# Side-chain requirements for a minibinder against a YbjN domain-containing protein

The target was a YbjN domain-containing protein from the Terrabacteria group, and the sequence used may represent one domain of it. Its binding site comprised two loops, the adjoining strands and one face of a helix.

Target sequence: MGHIAETAENFFLEDGWPLIRTDNPLVLRTSFEGKNGLFSCIAQAREEQEQFVFYSIFPVSTPMDKLNQVVEFITRANYGLIIGNFEVDLTDGEIRFKTSVDLEGGAEAMLPLIRNVIYANVLIMDRYFSGLLRVMYGGISPEEAVQEIEGSS

The starting design was a minibinder of 66 residues: MKKYTPEEIDEIIEYAKKQFDFAFKDVEFTKEGRDQFFKDLLKFYKETIDDEVLDEILEKLGVEKI

Predicted structure:
């Protein structure tokens, strides 16, 4: 296990995240219970490239008849985001939020950088969580759903 | 395919109910929307549960097959 993976693992253990190791020691699974949603997450250490990548995964696949609305929702949400972005796989409807950080040049601030991209990730997924559900299952337009979330800030 | 004990099946059911409670505490839904949510939620289990077990889980969640 490399230094990036070890730093991320130690963060999850010390911060009290449920940690599920995989066959690949560079890939860790966890979950986040937010205000609005409960979702799984994947942490990936790219040791040779000196990168850390984090994904939060929306817990339902997009219904095929709602795929265009989800594409519009995430396009609208992504436009104003500074860190990270939503992605949807058009073949199976999986939605995830991705953040990453380049750790080139050493580990002097590695823990805060990793912590910050993890929390930015899960808090943004949690912020938009109910809006995605309302578009998929609640009959609201993507424009209205995003406007309600971003207008309340 | 992974074989699941009755206890593991109950854990999946509890997980699904918890997800629904989080997802819809402030969101209106229909019976059809609820049923579709559970189907979509459990879709990723297809790779680890055979279709007959998945159908049993959906039935225990109250998802109608018609």
């Amino acid at each position: 296990m490399g230094h990036i993976a070890e730093t991320a693992e130690n963060f999850f253990l010390e911060d009290g995240w449920p940690l599920i190791r995989t066959d690949n020691p560079l890939v860790l699974r966890t979950s986040f219970e937010g205000k609005n949603g409960l979702f799984s997450c994947i942490a990936q250490a790219r040791e040779e490239q000196e990168q850390f990548v984090f994904y939060s995964i929306f817990p339902v696949s997009t219904p095929m008849d709602k795929l265009n609305q989800v594409v519009e929702f995430i396009t609208r949400a992504n436009y104003g985001l500074i860190i990270g972005n939503f992605e949807v796989d058009l073949t199976d409807g999986e939605i995830r939020f991705k953040t990453s950080v380049d750790l080139e040049g050493g580990a002097e601030a590695m823990l805060p950088l990793i912590r910050n991209v993890i929390y930015a990730n899960v808090l943004i997924m949690d912020r938009y969580f109910s809006g995605l559900l309302r578009v998929m299952y609640g009959g609201i337009s993507p424009e209205e759903a995003v406007q309600e979330i971003e207008g309340s800030s | 395919m992974k074989k699941y004990t009755p206890e593991e099946i109950d854990e999946i059911i509890e997980y699904a109910k918890k997800q629904f409670d989080f997802a819809f505490k402030d969101v209106e839904f229909t019976k059809e929307g609820r049923d579709q949510f559970f189907k979509d939620l459990l879709k990723f289990y297809k790779e680890t549960i055979d279709d007959e077990v998945l159908d049993e889980i959906l039935e225990k969640l109250g998802v109608e097959k018609i």

In the starting model, helix 1 of the binder lay along target residues E33 to L38, while helix 2 covered target P59 and V60 and reached L133 and Y137 on the target helix. Each mutant was made from the best design so far and compared with it. However plausible they appear, the structures and binding effects described here were computed, and none was measured.

## The hydrophobic centre

The predicted effect of F22->L/F37->V/L41->F was unfavorable for binding. Binder F22 had rested against target E33, N36, G37 and L38, binder F37 against target V60, L133 and Y137, and binder L41 against target P59 and V60. The mutant could not be placed reliably on the target. Shrinking two hydrophobic side chains while enlarging a third may have spoiled their fit, although no single mutation could be blamed.

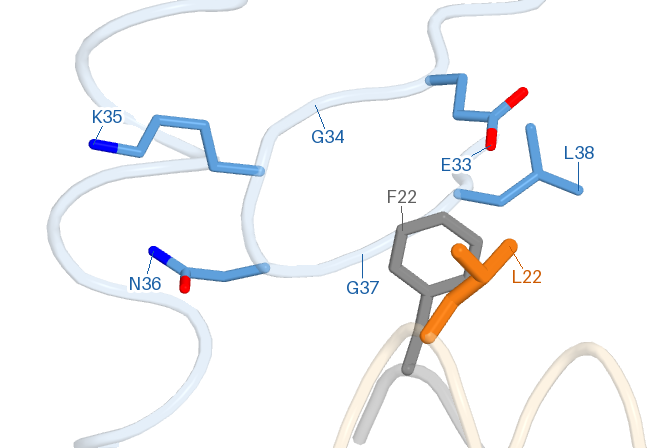
Binder F22->L, with the old side chain in gray, the new one in orange and target residues E33 to L38 in blue. Here and below, any dashes link polar atoms that lie close in one sampled model; the description keeps to bonds found in a majority of the models.

Once Y15->F/F37->L/K43->Q was in the sequence, the expected affinity was lower, and no dependable model of the complex emerged. Binder Y15 had only grazed target P59, as binder K43 had target S61 and D92. The loss of the well-packed ring at binder position 37 was therefore a plausible cause, though an unproven one.

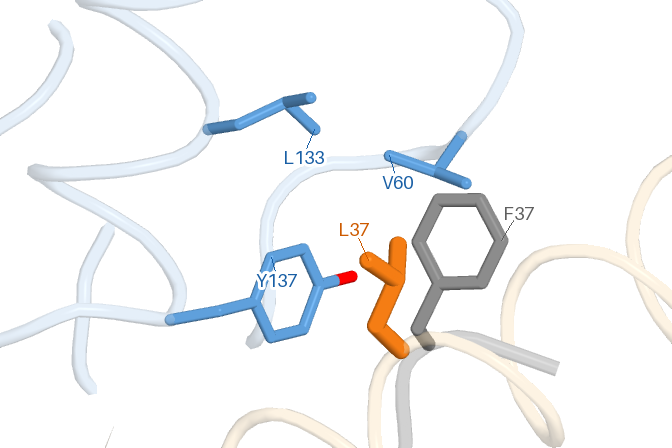
Binder F37->L beside target V60, L133 and Y137.

## Helix 2 between target V60 and Y137

The Y15->L/D40->E/K43->V mutant was predicted to bind less avidly than the starting design. Binder D40 had touched target V60 and formed a hydrogen bond with target Y137, whereas the other two positions were peripheral. Glutamate keeps the charge but carries it one methylene further out, which may have disturbed that bond. The mutant's placement was too uncertain to tell.

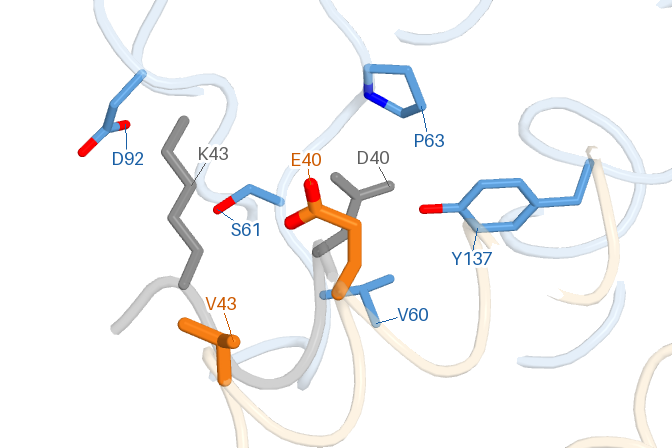
Binder D40->E/K43->V with target V60, S61, P63, D92 and Y137.

On its own, D40->S made the computed binding weaker and left the binding mode unresolved. Serine can form hydrogen bonds, but it is shorter than aspartate and may have been unable to reach target Y137. Nothing in the starting design appeared to compensate.

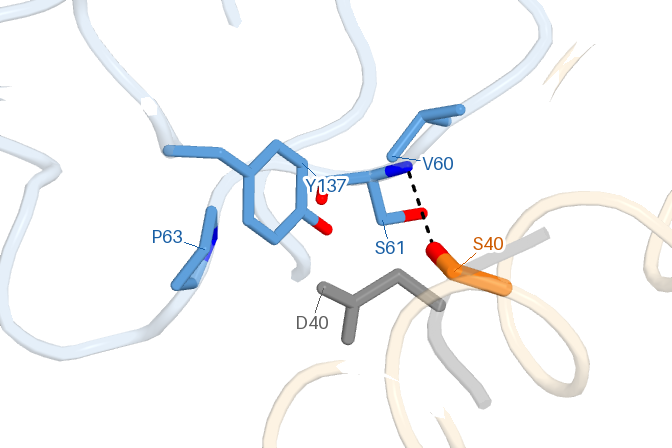
Binder D40->S near target V60, S61, P63 and Y137.

With D40->H, the modelled association also seemed to deteriorate. No trustworthy contacts were available for the histidine, but its bulkier, largely neutral ring may have fitted poorly where the carboxylate had sat between target V60 and Y137.

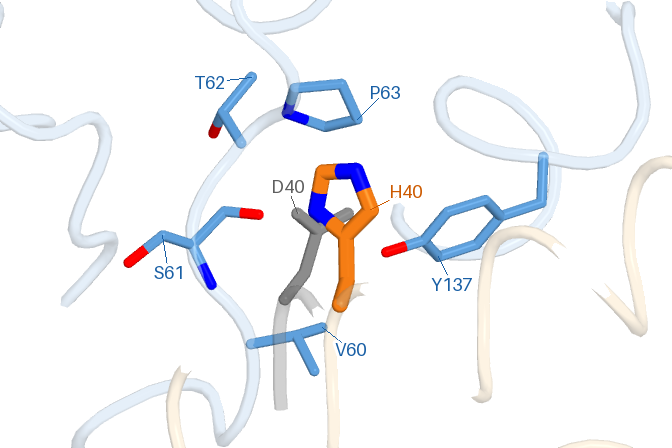
Binder D40->H alongside target V60 to P63 and Y137.

The status of D40->N was one of diminished predicted affinity, again without a well-defined complex. Asparagine is close to aspartate in size, so the result suggested that charge or hydrogen-bonding pattern also mattered in this background. The starting design remained the best design so far.

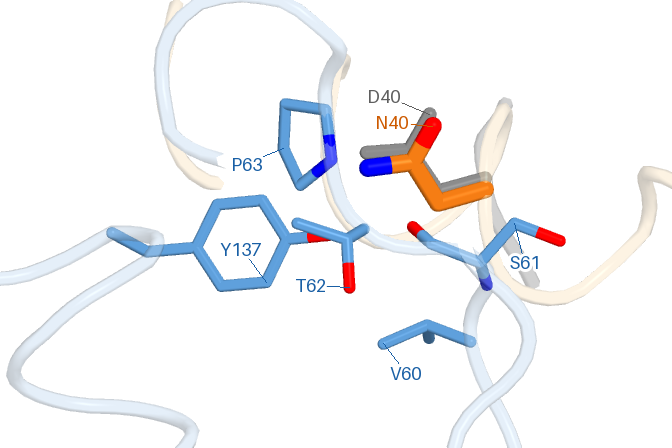
Binder D40->N, laid onto the earlier design's pose, with target V60 to P63 and Y137.

## Helix 1 and its target neighbours

The computed effect of F22->M/F37->L/F44->M was unfavorable for binding. The mutations removed three aromatic rings from the binder, of which F22 and F37 had been well engaged and F44 had merely brushed target P59. Without a credible structure for the mutant, their contributions could not be distinguished.

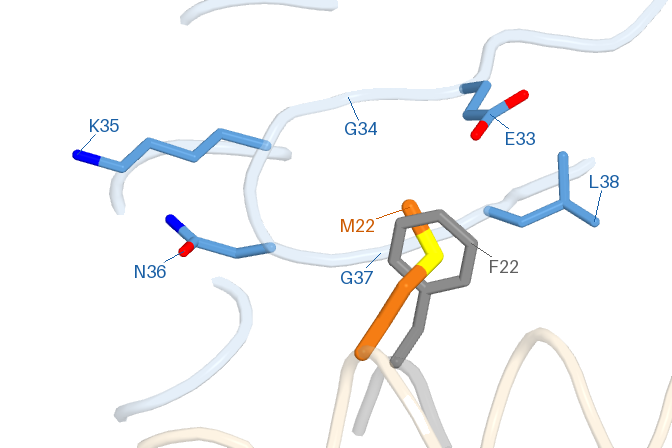
The F22->M mutation of the triple mutant, beside target E33 to L38.

Once F22->M alone was in the sequence, predicted affinity was essentially unchanged, and the mutation was not adopted. Methionine lay against target E33, N36, G37 and L38 as phenylalanine had, and binder F24 gained a contact with target L133. A long, flexible hydrophobic chain could apparently replace the ring, which suggested that the preceding loss involved the mutations at binder position 37, 44 or both.

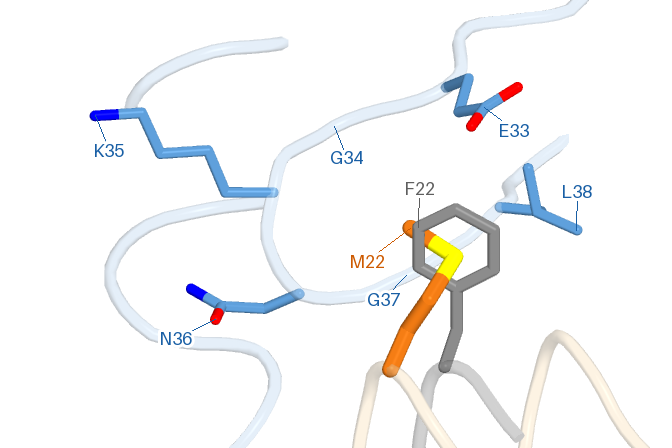
The single mutation F22->M against target E33 to L38.

The Q19->R mutant was expected to bind less avidly than the best design so far. Binder Q19 had fitted against target L38 and P59 and hydrogen-bonded to the backbone of that leucine. The longer, charged arginine probably could not reproduce this arrangement, although its own position was not established.

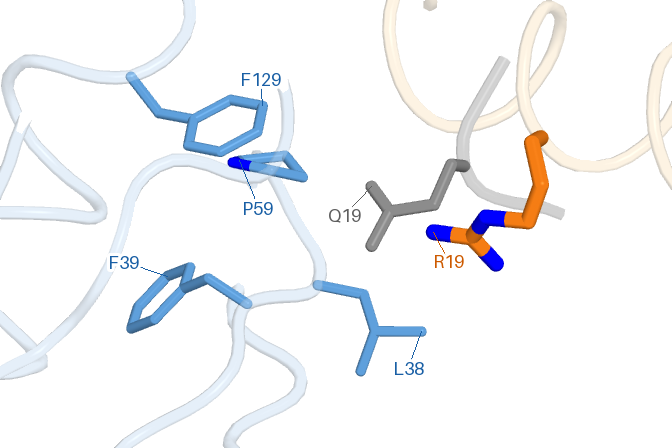
Binder Q19->R among target L38, F39, P59 and F129.

A23->L/F37->R/L41->V made the predicted binding weaker, and the binder's orientation became uncertain. The small binder A23 had sat against target L133, where leucine may have been crowded. Arginine brought a charge to the position facing target V60, L133 and Y137, and valine offered less reach toward target P59 and V60. Any of these could have been responsible.

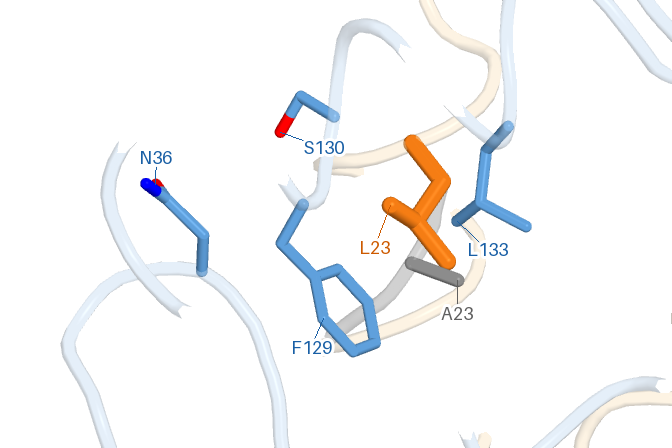
Binder A23->L with target N36, F129, S130 and L133.

With D26->Q, the modelled association seemed to improve greatly, and this mutant became the best design so far. Binder D26, at the end of helix 1, had made no persistent contact. Glutamine lay against target N36 and S130, forming hydrogen bonds with the backbone of the former and with the latter. Its longer, neutral side chain, which can both donate and accept hydrogen bonds, plausibly suited the gap between the target's loop and helix.

The binder also shifted on the target. Its V27 gained contacts with target L133 and Y137, and its F29 with Y137, while its F24 left Y137 and its F37 left L133. Some of the benefit may have come from this repositioning.

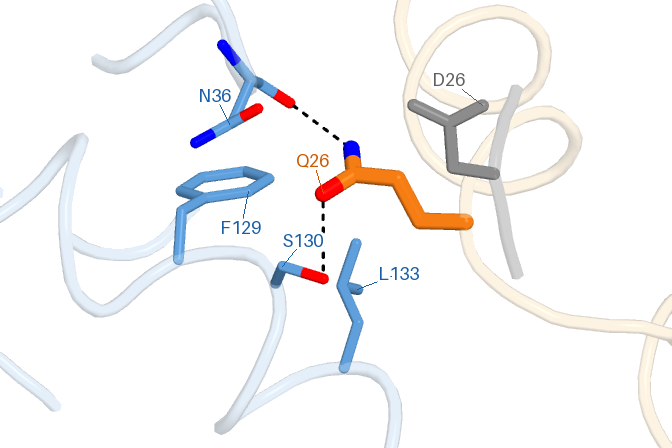
Binder D26->Q with target N36, F129, S130 and L133.

For F22->T/Q26->W/F29->M, predicted affinity stood far below that of the new best design, and no reliable complex was obtained. Tryptophan lacks the amide that had linked target N36 and S130, threonine offered the target loop less surface, and methionine replaced a ring that had met target Y137. Several neighbouring contacts were thus put at risk together.

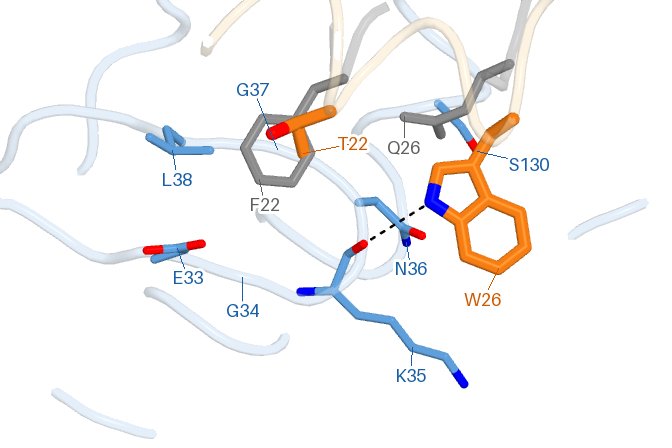
Binder F22->T/Q26->W beside target E33 to L38 and S130.

The predicted effect of F22->I was unfavorable for binding. Isoleucine touched only target G37, giving up E33, N36 and L38, probably because a short, β-branched chain could not extend along the loop as phenylalanine or methionine did. Binder Q26 lost its hydrogen bond to target S130, and target S61 lost both a backbone hydrogen bond with binder D40 and contact with binder K43. A new contact between binder F44 and target I57 apparently did not compensate.

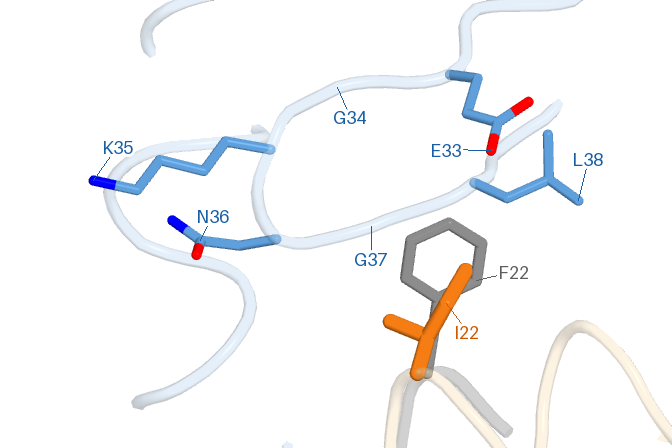
Binder F22->I next to target E33 to L38.

## The binder's loops and helix 2

Once V27->I/F37->L/K43->L was in the sequence, the expected affinity was much lower. Binder V27 had nestled against target L133, R134 and Y137, binder F37 had met target V60 and Y137, and binder K43 had hydrogen-bonded to the backbone of target D92. Added bulk in the loop, loss of the ring and loss of the amine were all possible causes, which the poorly defined model could not separate.

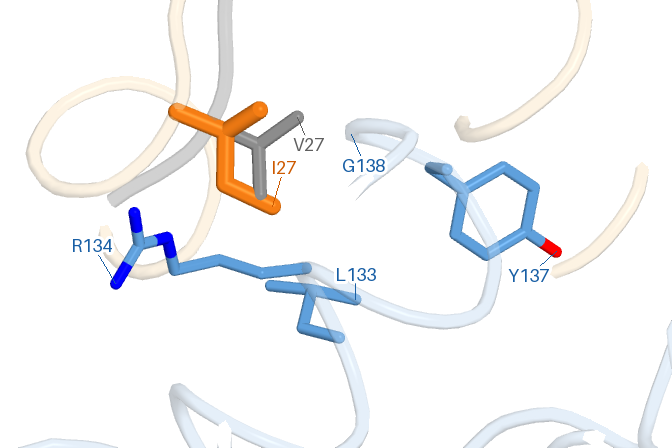
Binder V27->I against target L133, R134, Y137 and G138.

The F22->P/E28->P/F37->L mutant was predicted to bind far less avidly than the best design so far, and it had no convincing bound arrangement. Binder E28 had made no lasting target contact, but both phenylalanines had. Proline also lacks a backbone amide hydrogen, so at position 22 it may have distorted helix 1 one turn before binder Q26.

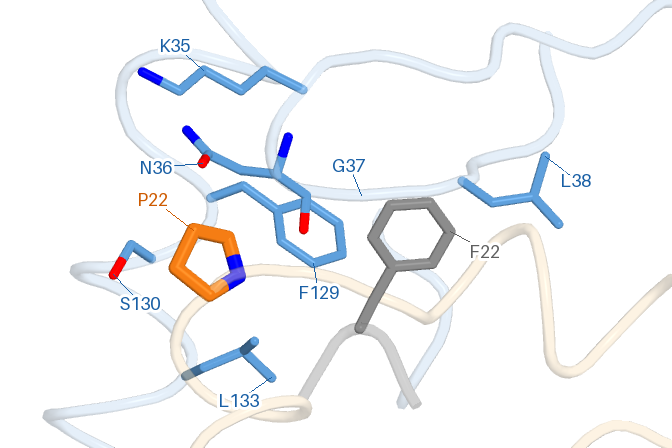
Binder F22->P, laid onto the earlier design's pose, with target K35 to L38, F129, S130 and L133.

F38->L/F44->K/E47->P made the computed binding stronger, and all three mutations were carried forward. Binder F44 had by this stage been lying against target P59, V60, S61 and E94. Lysine kept the contacts with P59 and V60 and formed a salt bridge with E94, its hydrocarbon chain and charged tip plausibly suiting a nonpolar patch bordered by an acid. Binder D40 gained contact with target V60 but lost its backbone bond to S61, while binder A23 and K43 parted from target L133 and S61, respectively.

Binder positions 38 and 47 had no consistent target contact before or after. The salt bridge was thus the most visible explanation, but effects of those two mutations on the binder's fold could not be excluded.

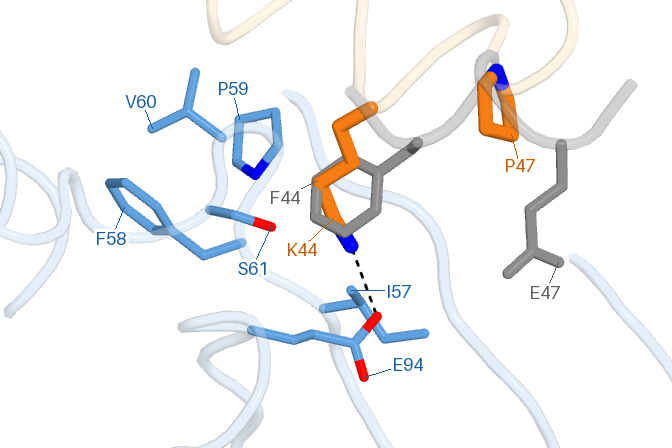
Binder F44->K/E47->P with target I57 to S61 and E94.

## The two flanks of the site

With F22->Q/G33->E/L41->F, the modelled association seemed to deteriorate sharply. Binder Q22 formed hydrogen bonds to the backbone of target G34 and K35, but binder Q26 lost its hold on target N36 and its hydrogen bond to S130. The new glutamate lay against target Y137, which the glycine had scarcely reached, and binder F41 kept target P59 but not V60. Binder Y15 and F29 gained contacts as well, so the interactions lost appeared to be worth more than those added.

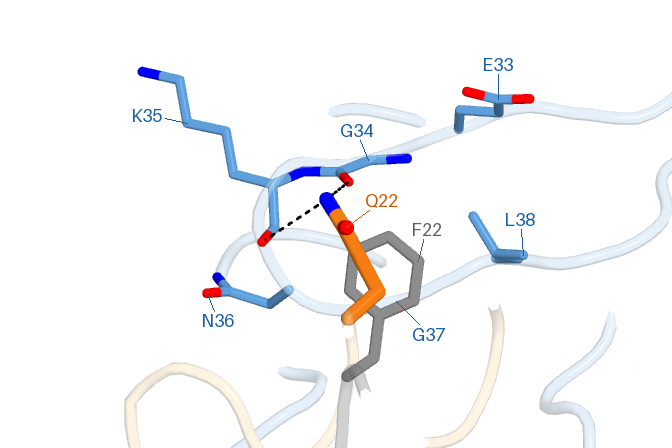
Binder F22->Q alongside target E33 to L38.

The status of K18->R/F29->L/K44->Y was one of diminished predicted affinity. Binder R18 preserved the salt bridge with target E33, and binder L29 still touched target Y137. Tyrosine covered target P59 to S61 but exchanged the salt bridge with target E94 for a hydrogen bond. Binder V27, Q36 and D40 gained contacts on the target helix, whereas binder F22 and Q26 both lost target N36. Either that separation or the missing charge pair could have contributed.

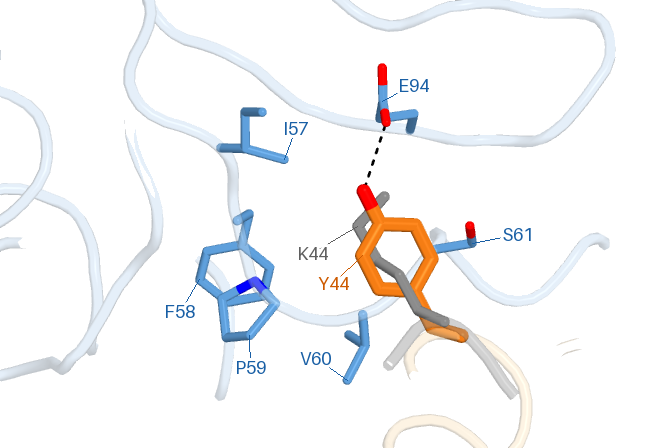
Binder K44->Y with target I57 to S61 and E94.

The predicted effect of F22->M/D40->S/I49->A was favorable for binding, and the mutant became the best design so far. Methionine retained target N36, G37 and L38, though not E33. Serine stayed against target V60 and hydrogen-bonded to the backbone of target S61, while binder Q36 took over hydrogen bonding to target Y137. Binder Y15 gained contact with target L38 and binder Q26 with target L133, and binder position 49 remained without a stable contact.

In the starting design, F22->M had been neutral and D40->S unfavorable. The alternative partner for target Y137 may have made serine acceptable here, but the gain could not be assigned to any one mutation.

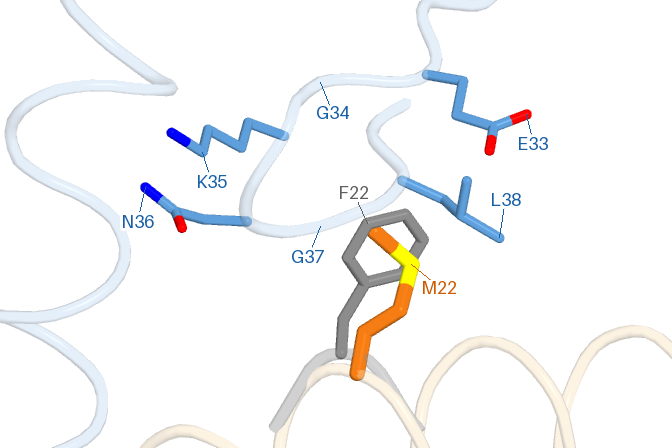
Binder F22->M shown with target E33 to L38.

## The interface as a whole

This last mutant was the best design overall, with a confidently modelled interface and far better predicted binding than the start. It carried F22->M/D26->Q/F38->L/D40->S/F44->K/E47->P/I49->A.

Final sequence: MKKYTPEEIDEIIEYAKKQFDMAFKQVEFTKEGRDQFLKSLLKKYKPTADDEVLDEILEKLGVEKI

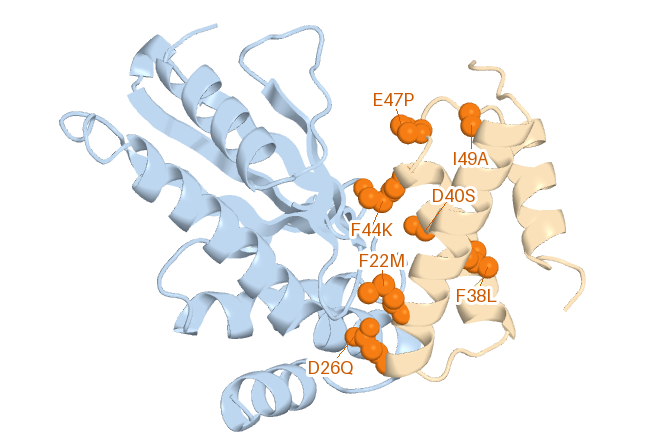
The whole final complex, with the target in pale blue, the binder in pale orange and the side chains that differ from the start as orange spheres.

The predictions most clearly favored glutamine at binder position 26, bridging target N36 and S130; every mutant seen to lose part of that bridge fared worse. Elsewhere on helix 1 they favored glutamine over arginine at 19, against the backbone of target L38, and phenylalanine or methionine over isoleucine at 22. Binder K18, paired with target E33, and the small A23 were retained throughout the improved designs.

Those designs also kept hydrophobic binder residues V27 and F29 on the target helix, F37 on target V60 and Y137, and L41 on target P59 and V60. Every mutant lacking F37 was predicted to bind worse, although that position was never changed alone. Lysine at binder position 44, facing target E94, was favored as part of a combination. Position 40 called for a small polar residue that depended on its surroundings: aspartate at first, with serine accepted when binder Q36 bonded to target Y137.

The predictions argued against combinations that put charge in the hydrophobic centre or proline in helix 1, and against gaining new contacts at the expense of the link between the target's loop and helix.